Scientist: The target is an AsnC family protein from Rhodococcus.

Target sequence: MSWVVENGDHEGYATTLVSGGRRVVGYRGVEMELDDGTWVPEGEAKGWQTWCSCGWRAPLPFERVTDPGLARRPDQAYDASGGPAPEWVEQICHAEWLDHVRPHEAITWVKRAALELNAAAARLDRAVAAARQSGTSWAEIAREVGISRQSAHERWRHL

Starting minibinder: PDLSEALVLSMMDEDDQSNFLSAVDAYKEAVRAAAGSSSSDDEVAALEELGVFLILERFAVILEARRERRRRRRR

Predicted complex (target, then binder):
Amino acid sequence: MSWVVENGDHEGYATTLVSGGRRVVGYRGVEMELDDGTWVPEGEAKGWQTWCSCGWRAPLPFERVTDPGLARRPDQAYDASGGPAPEWVEQICHAEWLDHVRPHEAITWVKRAALELNAAAARLDRAVAAARQSGTSWAEIAREVGISRQSAHERWRHL
Amino acid sequence: PDLSEALVLSMMDEDDQSNFLSAVDAYKEAVRAAAGSSSSDDEVAALEELGVFLILERFAVILEARRERRRRRRR
Repeated sequence: MSWVVENGDHEGYATTLVSGGRRVVGYRGVEMELDDGTWVPEGEAKGWQTWCSCGWRAPLPFERVTDPGLARRPDQAYDASGGPAPEWVEQICHAEWLDHVRPHEAITWVKRAALELNAAAARLDRAVAAARQSGTSWAEIAREVGISRQSAHERWRHL
Repeated sequence: PDLSEALVLSMMDEDDQSNFLSAVDAYKEAVRAAAGSSSSDDEVAALEELGVFLILERFAVILEARRERRRRRRR
């Protein structure tokens, strides 16, 4: 299962870890597909870690333990079968991923607003240039923009 | 540090609390499914209690990382 933010910059998931740091990309029955096309048994799962498509990885992976009495630390998770993360592990990974994207999401909205502002400013600059070429006075331009005549002249004096 | 359950819960916003409770519910379901007919009520209760504590400590890690990130931005 994966999670996405509205703008598509981040996709998160609870990645199954195997020996050698190889990426699990799929599940079929009791087997897991690695990113090199190899299939391994689900029991080879060593644990799980929250990954994001942006390259971020949660700092504290889950270690899979196969005896419930051995799960004694917050980074350990009992799971007899292997394969994808147990639902409770996935819920925690989702919370970790949400905490990762929360600052990026806020900055993204700032970036979007800044781009829209810059685009509108560019359109206004072009409109003012066209109006000046057709003989429109600075007073008329200023009235339409909602600023003083002196502010309009100062803003567009390089046209 | 000496983080109590009450302290960790006080650091959670409403979304944190919802995620925590969902993880606890999913964990308890997993314990009961794995327990089968041969596990005693005491063994199941002990696993549930340990698991709730471990999930709470895991959330404390998340919350402390958030707190550290906020400190760095103010600098």

All structures and effects on binding here are a model's predictions, not measurements.

Do the binder mutations p.Asp2Arg and p.Ala30Gln together bring about stronger binding?

Colleague: Yes, stronger binding is predicted. Ala30, in binder helix 2, only grazes target Trp88, whereas glutamine hydrogen-bonds to it and to the backbone of target Tyr78. Binder loop position 2 has no steady contact either way. The glutamine's reach is a plausible explanation, but neither mutation is tested alone. Both enter the parent sequence.

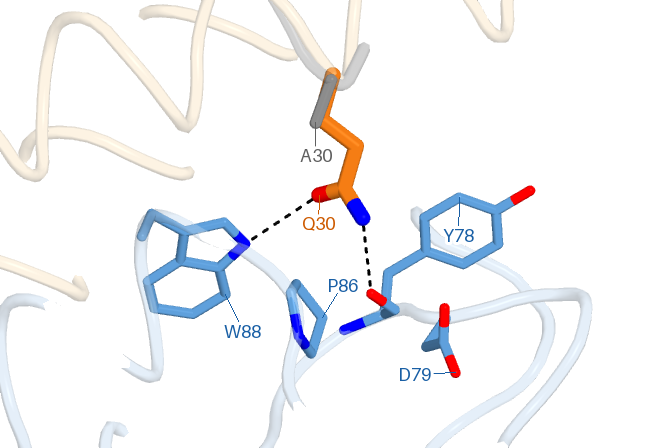
The p.Ala30Gln site, with the old side chain gray, the new one orange, and target Tyr78, Asp79, Pro86 and Trp88 blue. Each close-up shows one of several predicted models, with close polar atoms joined by dashes; the text counts only contacts that most of the models share.

Scientist: Could p.Glu29Arg give the binder a tighter hold?

Colleague: Yes, a much tighter predicted hold. In the parent sequence, this helix 2 glutamate has no steady partner. Arginine forms a salt bridge with target Glu87, so complementing that acid probably helps. Binder Ile62 also gains contact with target Ala95. This mutation is carried forward.

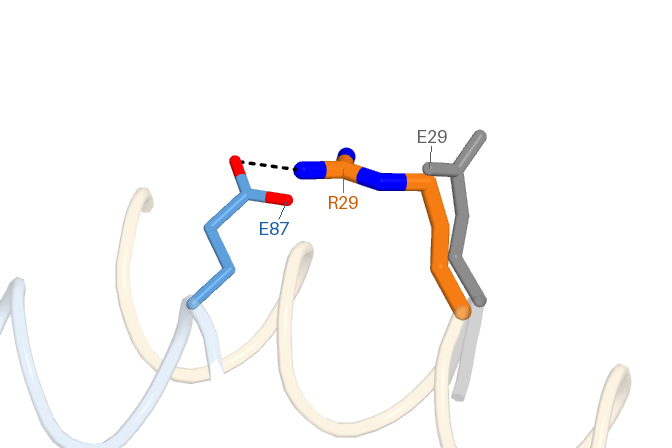
The p.Glu29Arg site with target Glu87.

Scientist: Does p.Gln30Glu make the binder stick better?

Colleague: No, predicted binding is worse, so Gln30 stays. Glutamate hydrogen-bonds to the target backbone at Glu87 and Trp88, but loses the bond to target Tyr78 and brings negative charge near Glu87. A neutral amide, which can donate hydrogen bonds, seems better suited here.

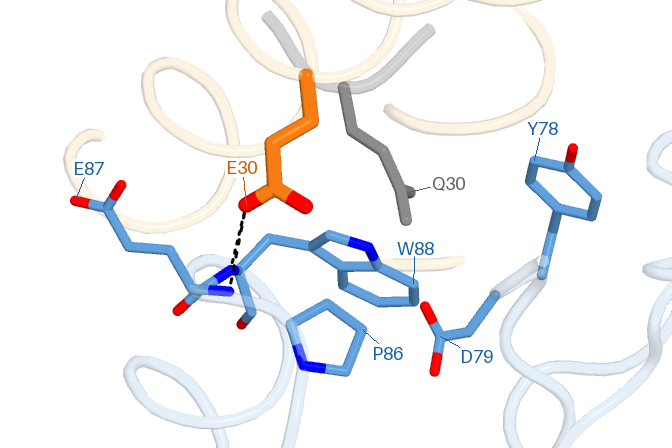
The p.Gln30Glu site with target Tyr78, Glu87 and Trp88.

Scientist: Is the variant with p.Glu57Arg and p.Arg69Gln an upgrade or a downgrade?

Colleague: A large predicted downgrade. In binder helix 3, position 57 trades contact with target Pro74 for a salt bridge to target Asp99 and a hydrogen bond to target Ala95's backbone. Position 69 loses its own bonds to Asp99. The binder shifts, shedding contacts with target Arg102 and Ile92. Neither mutation can be blamed alone, and neither is kept.

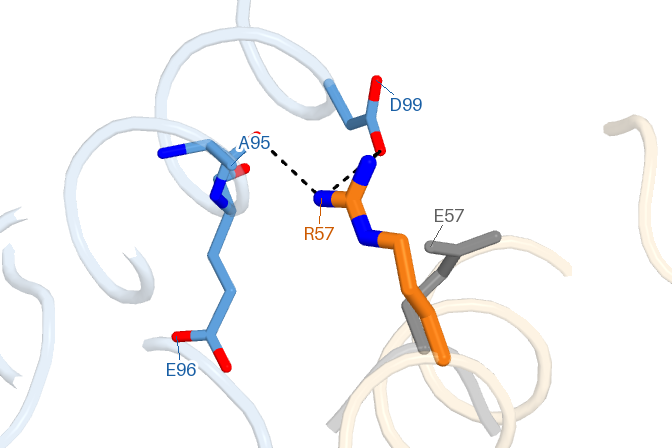
The p.Glu57Arg site with target Ala95, Glu96 and Asp99, the old binder overlaid on the new pose.

Scientist: Does p.Ile62Tyr strengthen binding over the parent sequence?

Colleague: No, modelled binding weakens greatly. Both side chains rest against target Ala95, Glu96 and Asp99 from helix 3, and the variant even gains contacts elsewhere. The contacts don't explain this result.

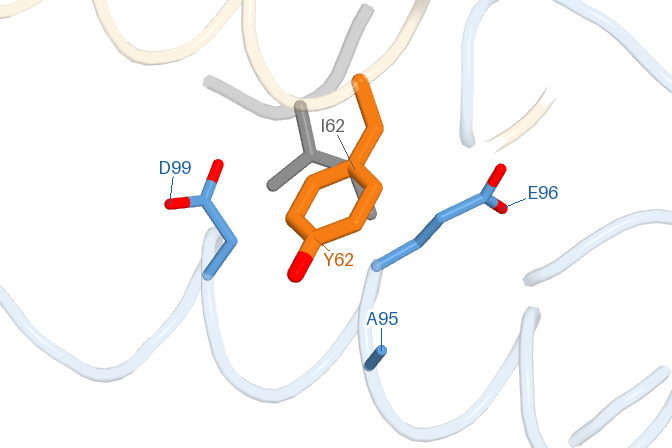
The p.Ile62Tyr site with target Ala95, Glu96 and Asp99.

Scientist: Could p.Asp15Asn with p.Arg58His tighten the hold?

Colleague: No, a far looser hold is expected. Arg58, in binder helix 3, lies against target Leu60, Phe62, Pro74 and Ile92, hydrogen-bonds to the Leu60 and Pro74 backbones, and forms a salt bridge with target Glu96. Histidine keeps much of the packing, but loses the Leu60 bond and replaces the bridge with a hydrogen bond. Arginine's length and charge probably matter, although binder position 15 also loses a glancing contact with target Arg102.

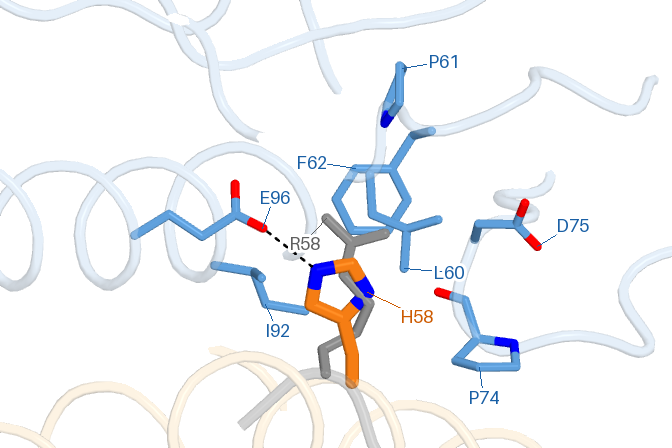
The p.Arg58His site with target Leu60, Phe62, Pro74, Ile92 and Glu96.

Scientist: Does the binder stick better with p.Ala26Gly and p.Arg58Met?

Colleague: No, predicted binding is far worse. The model cannot place this variant reliably, so its contacts are unknown. Glycine removes the methyl group that meets target Glu87 and Trp88 and may loosen helix 2, while methionine lacks arginine's charge and hydrogen-bond donors. Either could contribute.

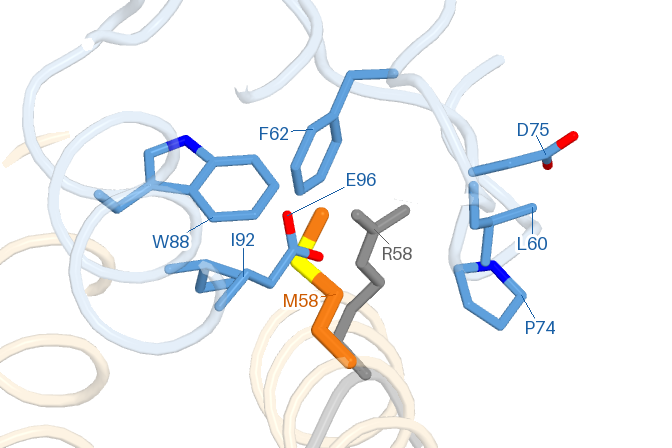
The p.Arg58Met site with target Leu60, Phe62, Pro74, Ile92 and Glu96, the variant overlaid on the earlier pose.

Scientist: Is p.Asp13Arg an upgrade or a downgrade?

Colleague: A large computed downgrade. Asp13, in a binder loop, forms a salt bridge with target Arg102. Arginine puts a like charge there, presumably turning attraction into repulsion. Binder Asp15 picks up a bridge to Arg102, apparently without making up the loss.

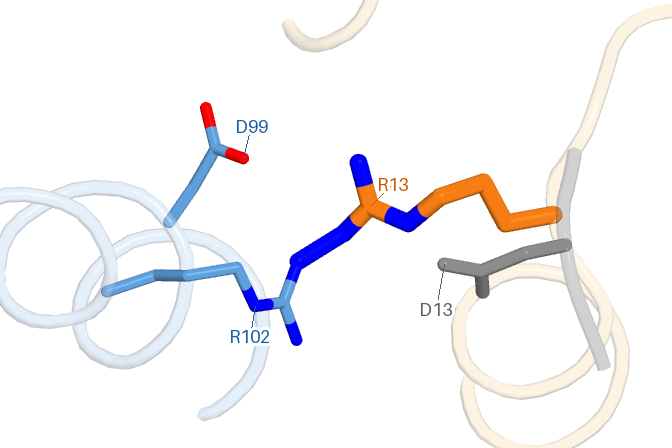
The p.Asp13Arg site with target Asp99 and Arg102.

Scientist: Does p.Gln17Leu bring about stronger binding?

Colleague: Yes, binding is predicted to strengthen. Neither residue at this helix 2 position touches the target steadily, and binder Ala34 loses its packing against target Tyr78, so the contacts offer no explanation. Leucine might stabilize the helix, but that is conjecture. It joins the parent sequence.

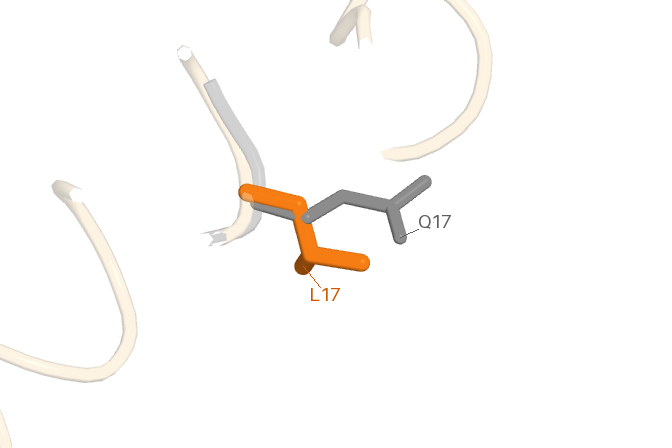
The p.Gln17Leu site, with no target residue close enough to draw.

Scientist: Could p.Ala34Tyr give a tighter hold?

Colleague: No, the modelled hold stays similar. This helix 2 alanine just brushes target Tyr78, while tyrosine settles against both Tyr78 and target Pro68. Extra contact need not bring a benefit, and Ala34 stays.

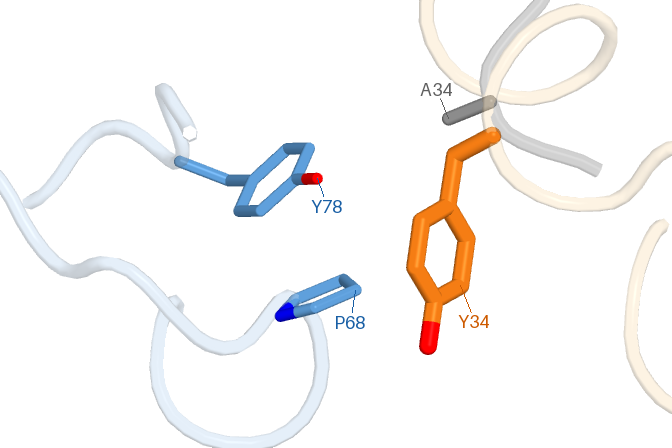
The p.Ala34Tyr site with target Pro68 and Tyr78.

Scientist: Does p.Arg66Asn help the binder stick?

Colleague: No, it makes predicted binding much worse. Arg66, in binder helix 3, lies against target Asp99 and forms a salt bridge with it, despite the nearby positive charge of target Arg102. Asparagine scarcely reaches either, suggesting that the bridge outweighs the repulsion.

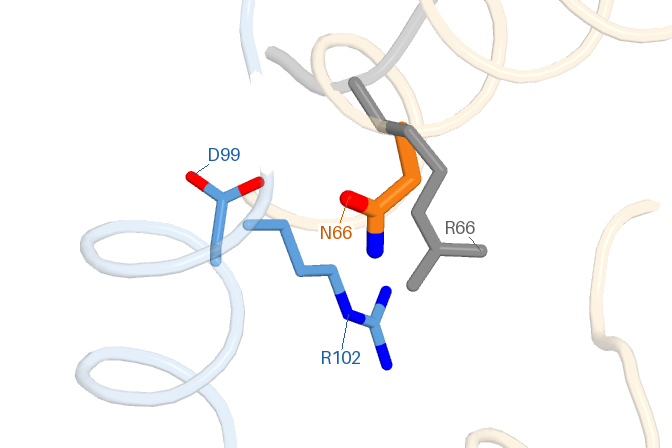
The p.Arg66Asn site with target Asp99 and Arg102, the old binder overlaid on the new pose.

Scientist: Is the p.Ser18Glu variant an upgrade or a downgrade?

Colleague: Neither; the prediction is a sideways move. This helix 2 position makes no lasting target contact with either side chain, so the added charge seems to have no partner. Serine stays.

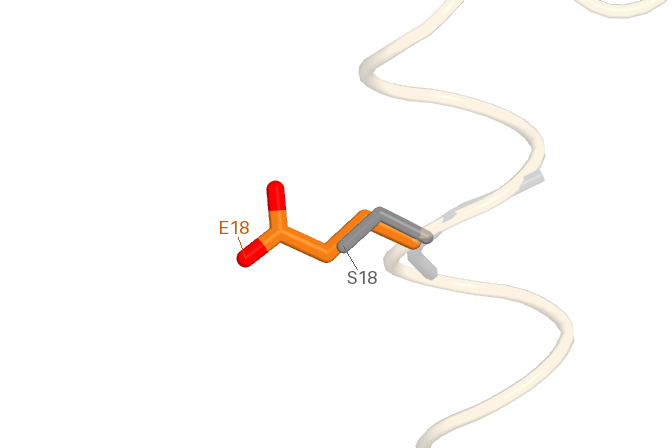
The p.Ser18Glu site, with no target residue near enough to show.

Scientist: Does p.Ser37Asp bind more strongly than the parent sequence?

Colleague: No, computed binding is about the same. Neither serine nor aspartate engages the target steadily from this binder loop, and the mutation is not kept.

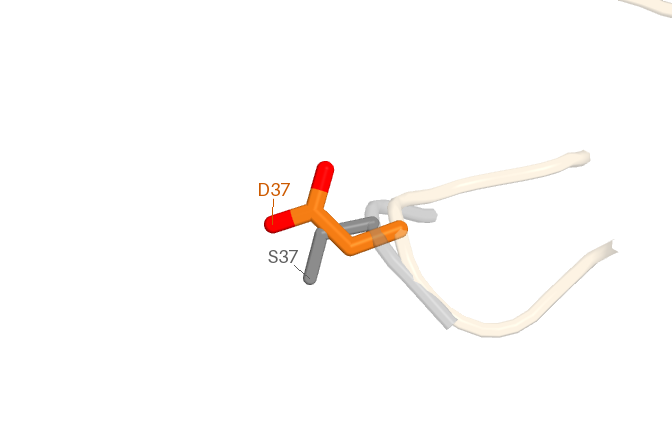
The p.Ser37Asp site, with no target residue within drawing range.

Scientist: Could p.Leu54Arg tighten the hold?

Colleague: No, the predicted hold is much looser. Leu54, in binder helix 3, nestles against the target loop at Arg72, Arg73 and Pro74. Arginine contacts only Arg72, adding a hydrogen bond to its backbone, while binder Arg58 loses its bond to Pro74. Nonpolar packing probably suits this loop better than another positive charge.

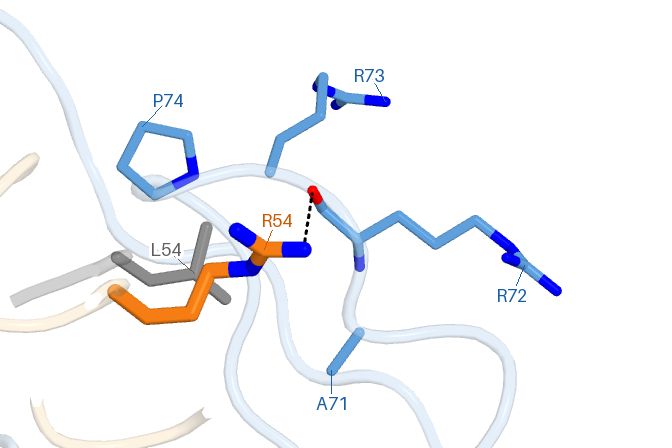
The p.Leu54Arg site with target Ala71, Arg72, Arg73 and Pro74.

Scientist: Does p.Arg66Thr make the binder stick better?

Colleague: No, binding is expected to be far worse. Threonine hydrogen-bonds to target Asp99 but gives up arginine's salt bridge and packing. As with asparagine, a short neutral side chain seems a poor substitute.

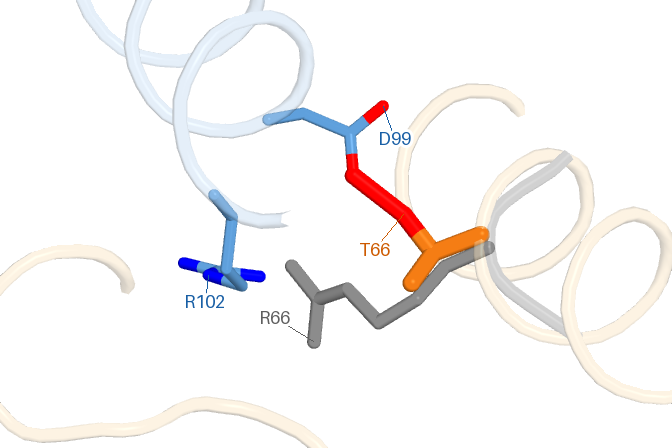
The p.Arg66Thr site with target Asp99 and Arg102.

Scientist: Is p.Ser22Asp an upgrade or a downgrade?

Colleague: Neither, as predicted binding hardly moves. Both residues only skim target Gln91 from helix 2, and the parent sequence is unchanged.

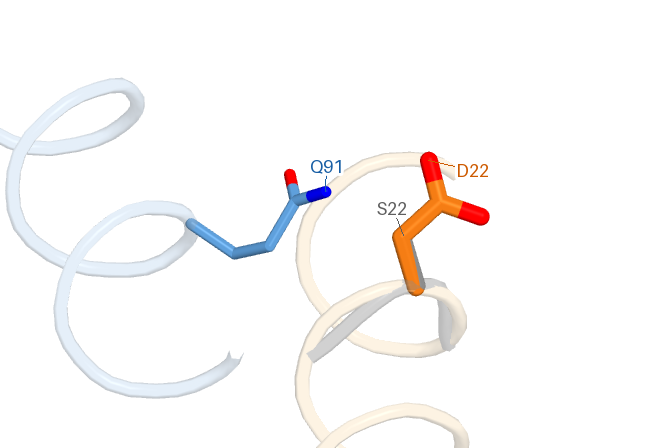
The p.Ser22Asp site with target Gln91.

Scientist: Which design is best overall?

Colleague: The one carrying p.Asp2Arg, p.Gln17Leu, p.Glu29Arg and p.Ala30Gln. It is predicted to bind far better than the starting design, with a confidently modelled interface.

Its sequence is: PRLSEALVLSMMDEDDLSNFLSAVDAYKRQVRAAAGSSSSDDEVAALEELGVFLILERFAVILEARRERRRRRRR

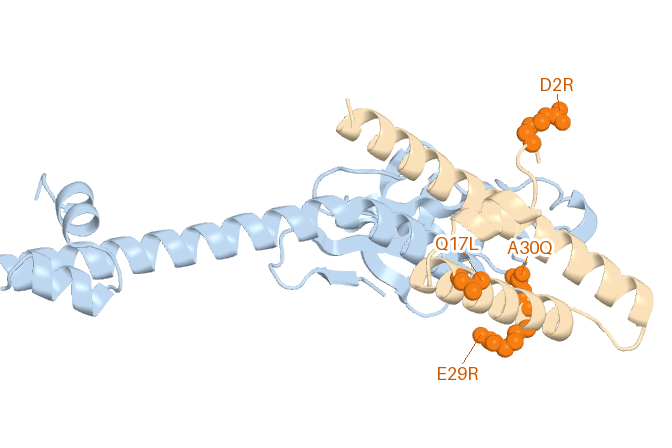
The final complex, with the target pale blue, the binder pale orange, and side chains that differ from the start as orange spheres.

Scientist: What does this target want from a binder?

Colleague: The predictions favor matched charges: binder Arg29 against target Glu87, binder Arg66 against target Asp99, and binder Asp13 against target Arg102. They also favor keeping binder Arg58 by target Glu96 and binder Arg69 by Asp99, though that evidence comes from paired mutations. Elsewhere on the binder, they prefer a neutral amide at 30 for target Tyr78 and Trp88, leucine at 54 for the loop around target Pro74, and isoleucine at 62 for the helix around target Ala95. Leucine at 17 is favored for unclear reasons.

They argue against giving the binder a positive charge at 13 or 54, an acid at 30, tyrosine at 62, or a short neutral side chain at 66. The mutations tried at 18, 22, 34 and 37 make little predicted difference.